The target, a PadR family transcriptional regulator from Lentihominibacter: MAFKIESSLLDACALAILTRGDTYGYEITQSMKQAIVVSESTLYPVLRRLQKENFCKTYDEPYQGRNRRYYSITEEGRAKLEEYKLQWIDYKTAIETFLGDADNPVQAASDADDSASGTDNENQKKLGGNDDE

The starting design, a 75-residue minibinder: SSEEEEEELKEEARDLKEIALDFFQDKLFEEGKTDLSEKELLKLFMKYVKKLFKDMPEVMKEILEMLEEEEEELQ

Co-folded model of the target and the binder:
Amino acid sequence: MAFKIESSLLDACALAILTRGDTYGYEITQSMKQAIVVSESTLYPVLRRLQKENFCKTYDEPYQGRNRRYYSITEEGRAKLEEYKLQWIDYKTAIETFLGDADNPVQAASDADDSASGTDNENQKKLGGNDDE
Amino acid sequence: SSEEEEEELKEEARDLKEIALDFFQDKLFEEGKTDLSEKELLKLFMKYVKKLFKDMPEVMKEILEMLEEEEEELQ
Repeated sequence: MAFKIESSLLDACALAILTRGDTYGYEITQSMKQAIVVSESTLYPVLRRLQKENFCKTYDEPYQGRNRRYYSITEEGRAKLEEYKLQWIDYKTAIETFLGDADNPVQAASDADDSASGTDNENQKKLGGNDDE
Repeated sequence: SSEEEEEELKEEARDLKEIALDFFQDKLFEEGKTDLSEKELLKLFMKYVKKLFKDMPEVMKEILEMLEEEEEELQ
């Protein structure tokens, strides 16, 4: 239990699963547990939050004498996922400053030299320091 | 306010109960436990809720109260 996954990352993971197709809560939960250490009690609030924020919607389908609830990502959810992906890149890059291997010092330095404020050359991936920690 | 916080808790508990029950029923199906009466399912689910929501004691309490009322209605 060294690292606990922050709740917004769990939201992002659930949205990513839903971009692959509508599915039901048990399947979402099993898919997430295959990749990360997480409990059902942590994931149920995720599903509730996504629905309340209109990042997903639900509908019922008959299944073996009962209704099974399916989740479907909305356009708002897709937009939110893209925001999460950008935020994840920034978060990952920050953590990599301390935990990453020192095998990309040139890329770190070039990221710190952002010349794209007026152009769009994509040459803005500078690290938070020199070419290593 | 306290009244707004209590209503939000009950809404949260209702939503989480519904989500957890859907999950629990799928879990029972995958385990081959498909011939339970509604009363048996409710009793098993109450045990599941006590275990699953022990870190959310106010939510757990609200869910169990809803389930106890449902149990009485099945009599």

The site combined a largely aromatic patch, around the target's Tyr24, Tyr26 and Tyr44, with positive charges from its Arg48, Lys52, Arg66, Arg68 and Arg69. The binder's first helix made most of the contacts, and its second reached target Glu40, Ser41 and Tyr44. Each variant was made from, and compared with, the best design so far, called the incumbent. All structures and outcomes here were computed, so they are plausible predictions that remain untested.

## Variant 1: D15Y/I19W

D15Y/I19W underperformed the starting design in silico. Binder Tyr15 still touched target Arg48 but lacked the aspartate's salt bridge. Binder Ile19 had nestled among target Tyr44, Leu47 and Arg48, whereas the bulkier tryptophan met only Tyr44. Either the lost charge or a poorer fit could have been responsible.

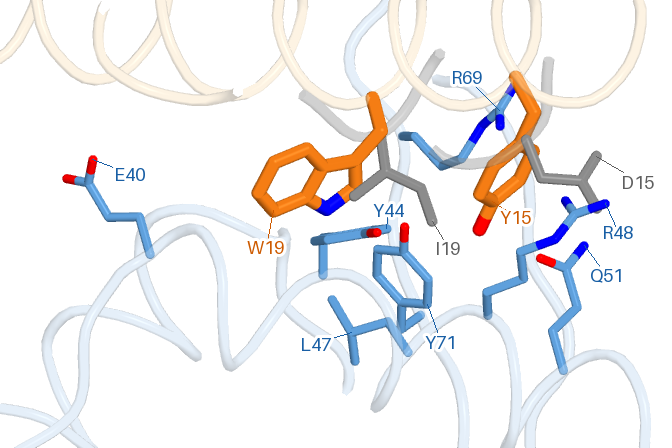
D15Y/I19W near target Tyr44, Leu47 and Arg48, with old side chains gray, new ones orange and target residues blue. Only one of the repeated predictions is pictured each time, with dashes for its possible hydrogen bonds; some don't hold up in repeat predictions, and the text doesn't count them.

## Variant 2: D26E/F29E

D26E/F29E was predicted to improve binding and became the incumbent. The longer binder Glu26 hydrogen-bonded to the backbone of target Tyr26, giving up the aspartate's salt bridges to target Arg66 and Arg68. Binder Glu29 took over those bridges while keeping the phenylalanine's contact with target Tyr63. An extra acid probably suited this arginine-rich end of the site.

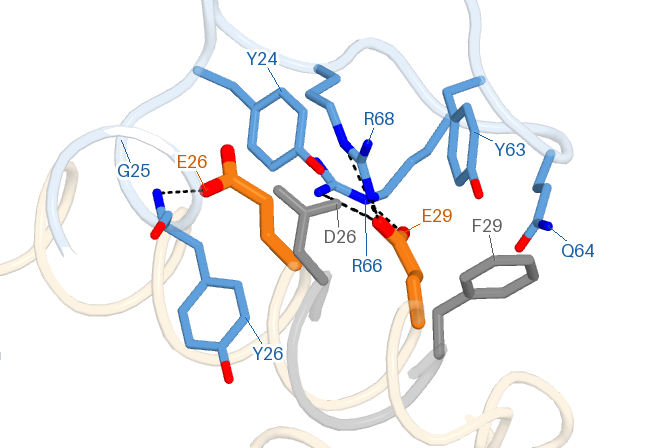
D26E/F29E with target Tyr26, Tyr63, Arg66 and Arg68.

## Variant 3: E26F/E29Q

E26F/E29Q was far inferior by the score. Binder Phe26 leaned on target Arg68 but no longer engaged Tyr24 or Tyr26, and the neutral binder Gln29 touched target Arg66 without forming salt bridges. Removing both carboxylates likely left the two arginines poorly compensated.

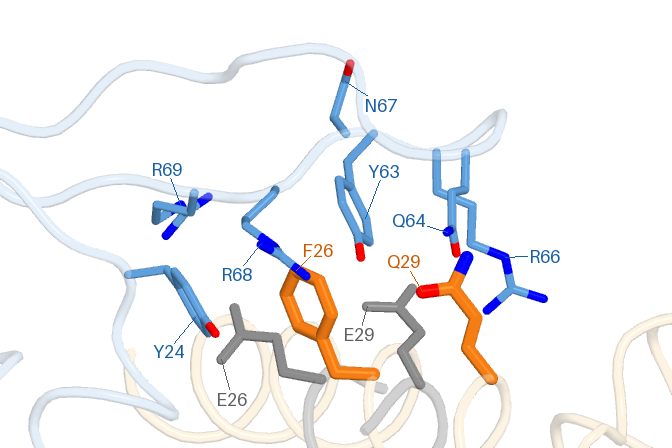
E26F/E29Q beside target Tyr24, Tyr63, Arg66 and Arg68.

## Variant 4: E26D/L41K

E26D/L41K was predicted to impair binding. Binder Asp26 regained its salt bridges to target Arg66 and Arg68 but lost the hydrogen bond to the target's Tyr26 backbone. Binder position 41, on the second helix, made no lasting contact in either form, so the shorter acid seemed the likelier cause.

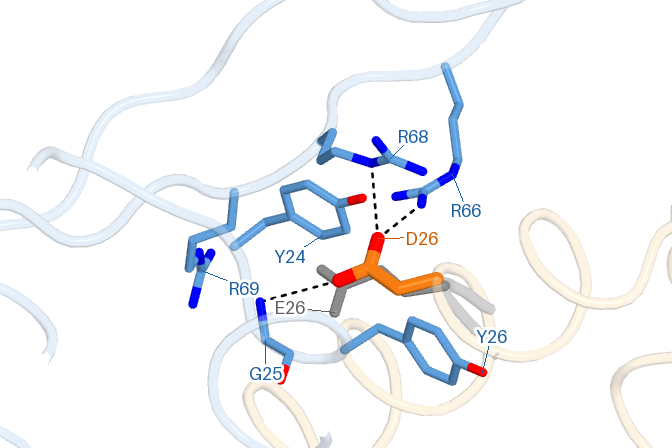
E26D among target Tyr24, Tyr26, Arg66 and Arg68.

## Variant 5: D22A/E26D

With D22A/E26D, the design underperformed in silico. Binder Asp22 had formed a salt bridge with target Arg69 in the incumbent, and alanine offered nothing in its place. Binder Asp26 again missed the backbone of target Tyr26, so both mutations may have contributed.

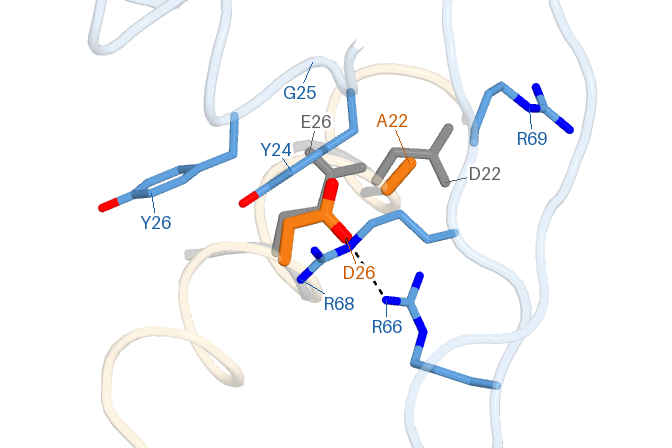
D22A/E26D with target Tyr26, Arg68 and Arg69.

## Variant 6: E12W/K27I

E12W/K27I was inferior by the score. Binder Trp12 lay against target Arg48, as the glutamate had. Binder Ile27 kept the lysine's contact with target Tyr26 but not its salt bridge to target Glu40, a plausible cost. Nearby, binder Glu26 exchanged its backbone hydrogen bond for salt bridges to target Arg66 and Arg68.

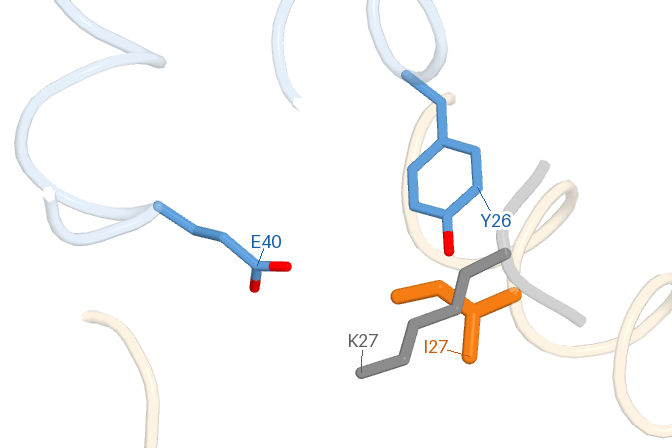
K27I beside target Tyr26 and Glu40.

## Variant 7: D15Y/D22S

D15Y/D22S was predicted to impair binding severely. Binder Tyr15 could not pair electrostatically with target Arg48, and binder Ser22 only grazed target Arg69. Binder Glu12 picked up a salt bridge to Arg48, but this apparently did not make up for those of the two aspartates.

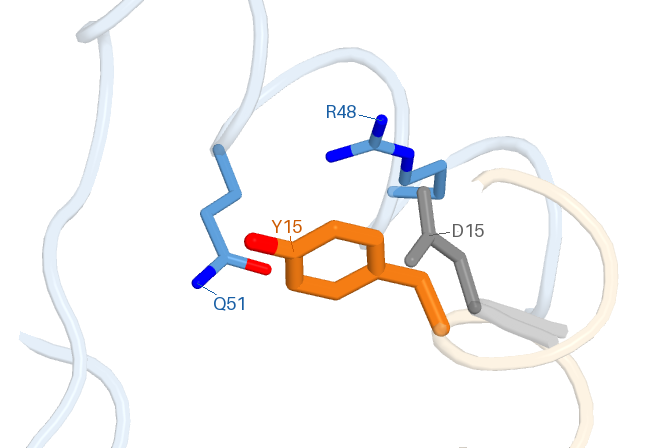
D15Y near target Arg48 and Gln51.

## Variant 8: E12M/A20S

E12M/A20S underperformed the incumbent in silico. Binder positions 12 and 20 kept their respective partners, target Arg48 and Tyr44, so their contacts did not explain the result. Less negative charge near the arginine, or a polar hydroxyl against the aromatic ring, might have mattered.

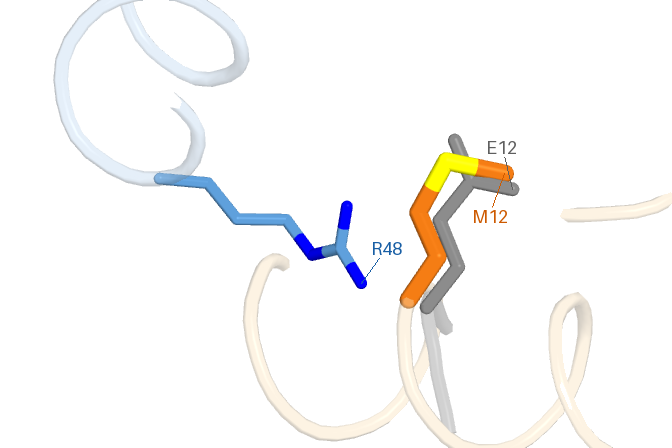
E12M beside target Arg48.

## Variant 9: Y48F/L52Q

Y48F/L52Q, on the second helix, outperformed the incumbent in silico and replaced it. Binder Gln52 preserved the leucine's backbone hydrogen bond with target Ser41 and added a hydrogen bond to target Tyr44. Binder Phe48 just brushed target Glu40 and Tyr44, where the tyrosine had made no stable contact. An amide is a good partner for a tyrosine hydroxyl, which may explain the gain, though neither mutation was tested alone.

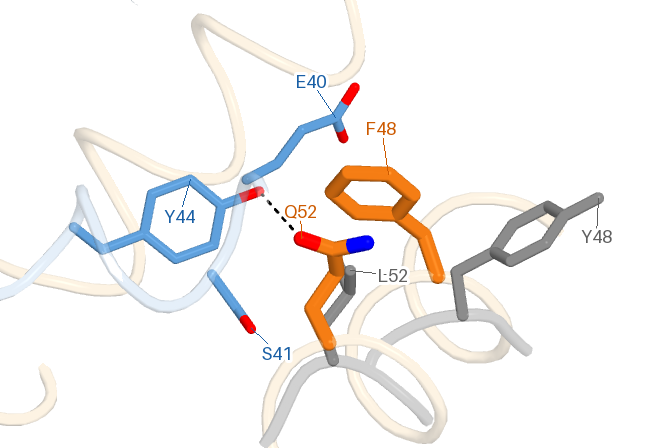
Y48F/L52Q with target Glu40, Ser41 and Tyr44.

## Variant 10: Q25D/K50R

Q25D/K50R was superior by the score, and both mutations were carried forward. Binder Asp25 settled against target Arg66, which the glutamine had hardly reached, while binder position 50 stayed out of steady contact. Binder Glu26 traded its backbone hydrogen bond for salt bridges to target Arg66 and Arg68, binder Glu29 lost its bridge to Arg68, and binder Met56 met target Pro45. More negative charge near the arginines was a plausible benefit.

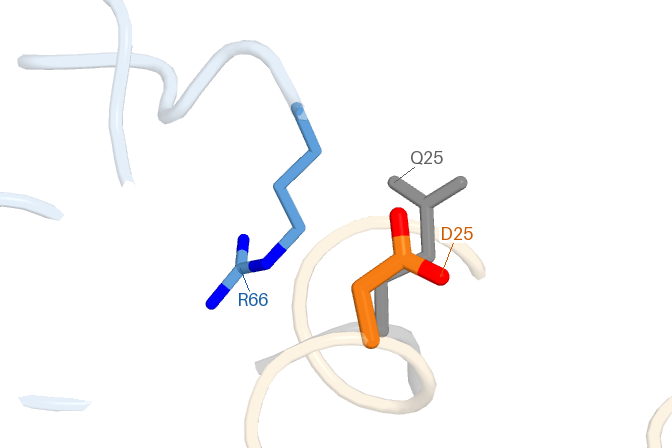
Q25D next to target Arg66.

## Variant 11: F48L/Q52S

F48L/Q52S was about level by the score, and the incumbent stayed. Binder position 48 remained at the fringe of target Tyr44, while the short binder Ser52 lost the hydrogen bonds to target Ser41 and Tyr44. That tolerance cautioned against treating the glutamine's bonds as essential.

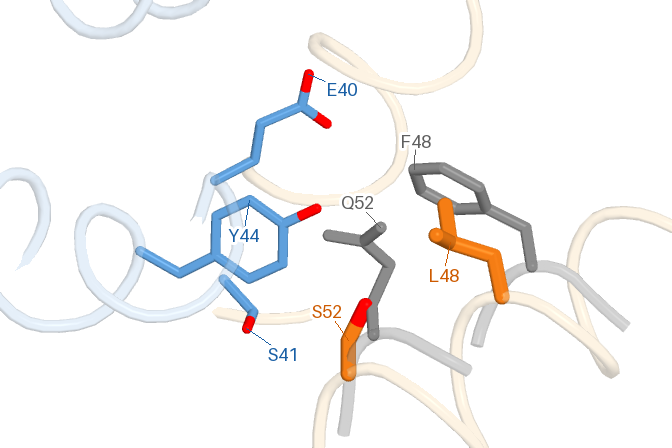
F48L/Q52S near target Glu40, Ser41 and Tyr44.

## Variant 12: E12L/D22F

E12L/D22F underperformed badly in silico, and the binder could not be placed reliably on the target. In the incumbent, binder Glu12 had touched target Arg48 and binder Asp22 had paired with target Arg69. Hydrophobic replacements presumably suited these charged neighbors poorly.

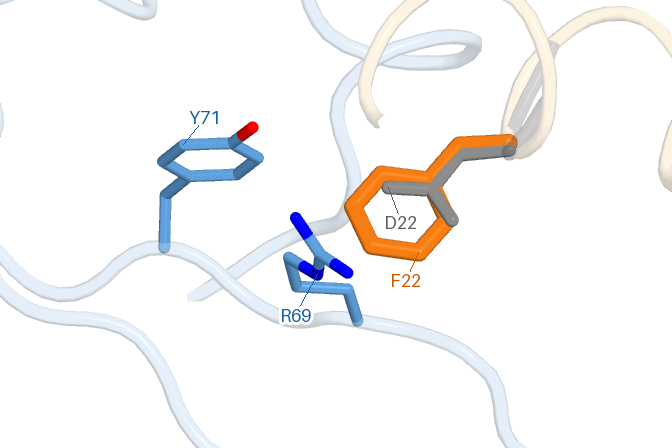
D22F near target Arg69 and Tyr71, with the variant laid onto the incumbent's pose.

## Variant 13: L16E/E18R

L16E/E18R was far inferior by the score and gave no trustworthy binding geometry. Binder Leu16 had rested against target Tyr44, Pro45 and Arg48, where a carboxylate would probably be costly to bury. Reversing the charge of binder Glu18 may also have turned its salt bridge with target Arg69 into repulsion.

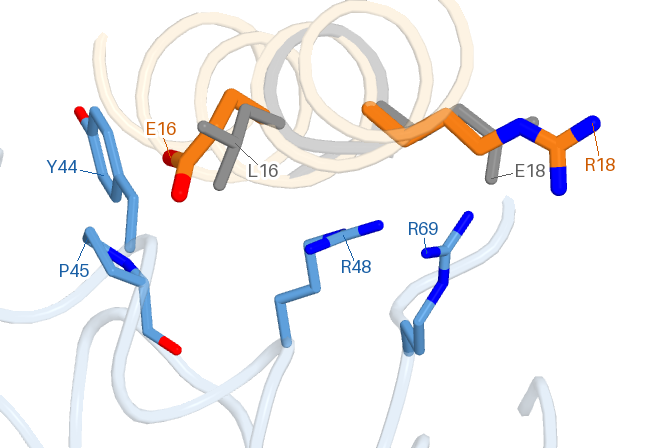
L16E/E18R overlaid on the incumbent's pose, with target Tyr44, Pro45, Arg48 and Arg69.

## Variant 14: D25P/E26L

D25P/E26L was predicted to impair binding. Binder Leu26 stayed against target Tyr24 and Tyr26 but forfeited the salt bridges to Arg66 and Arg68, and binder Pro25 made only a glancing contact with target Arg66. Proline may also have distorted the helix, since binder Lys27 and Glu30 both lost their packing against target Tyr26.

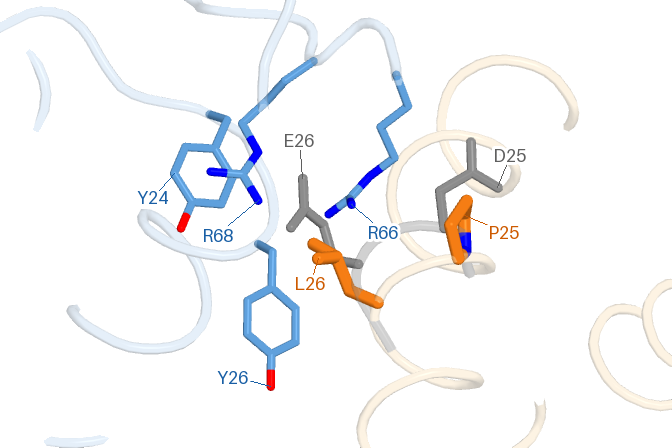
D25P/E26L among target Tyr24, Tyr26, Arg66 and Arg68.

## Variant 15: E29K/E30W

E29K/E30W greatly underperformed in silico, leaving the binder's placement uncertain. Binder Glu29 had touched target Tyr63, and binder Glu30 had hydrogen-bonded to target Tyr26. A lysine near the target's arginines and a bulky indole beside its tyrosine could each have been disruptive.

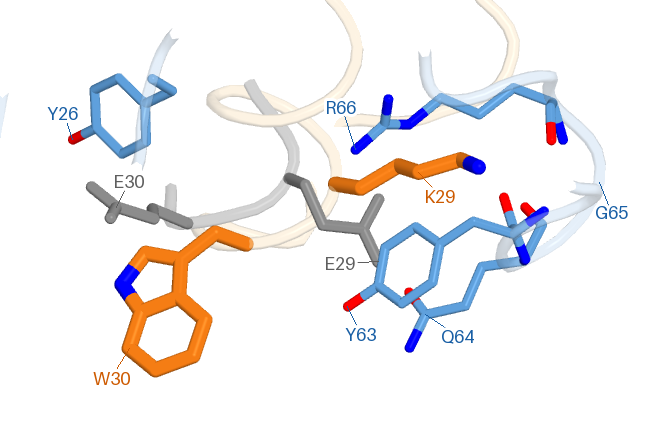
E29K/E30W superimposed on the incumbent's pose, near target Tyr26, Tyr63 and Arg66.

## Variant 16: L41K/K43R

L41K/K43R was predicted to leave binding about unchanged and was not kept. Neither second-helix position made a persistent target contact before or after. This supported the inference that E26D, rather than L41K, had hurt variant 4.

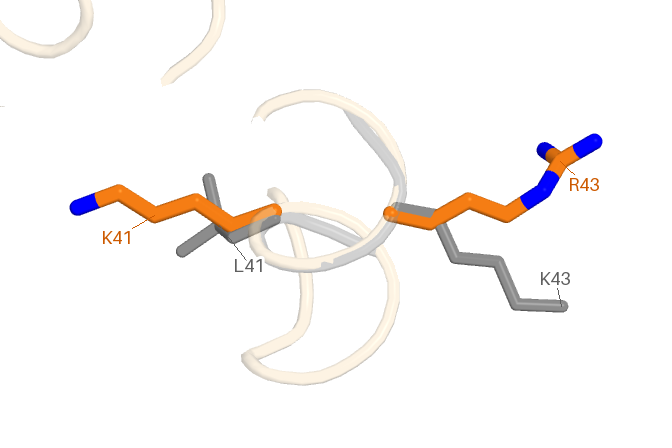
L41K/K43R on the binder, with no target residue close enough to draw.

## The final design and its lessons

Variant 10 was the best overall and far superior to the start by the score. It carried Q25D/D26E/F29E/Y48F/K50R/L52Q, and its interface was predicted with confidence.

Its sequence: SSEEEEEELKEEARDLKEIALDFFDEKLEEEGKTDLSEKELLKLFMKFVRKQFKDMPEVMKEILEMLEEEEEELQ

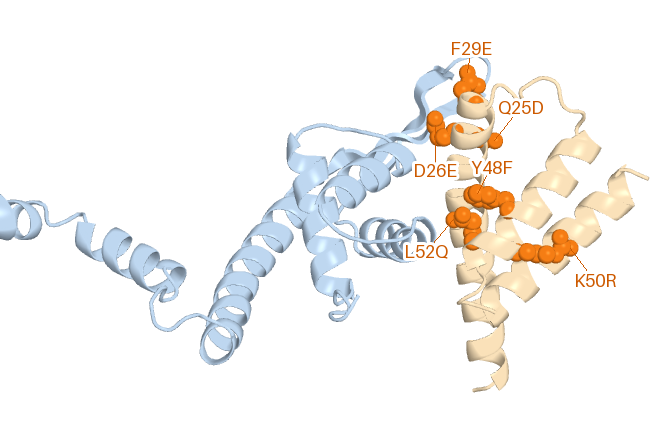
The final complex, with the target pale blue, the binder pale orange and side chains that differ from the start as orange spheres.

The predictions favored a helix with a hydrophobic center flanked by acids. Binder Leu16, Ile19, Ala20 and Phe23, joined by Phe53, surrounded target Tyr44. Among the binder's acids, Glu11 paired with target Lys52, Asp15 with target Arg48, and Glu18 and Asp22 with target Arg69. Further acids at binder positions 25, 26, 29 and 30 suited the target's Tyr26, Tyr63, Arg66 and Arg68, with glutamate apparently preferred to aspartate at 26. Binder Lys27 supplied a positive partner for target Glu40, while binder positions 41, 43, 48 and 52 tolerated some change.

Because mutations came in pairs, individual effects remained inferences. Taken together, the predictions disfavored removing or reversing the first helix's interface acids, putting charge or extra bulk into its hydrophobic center, and interrupting it with proline.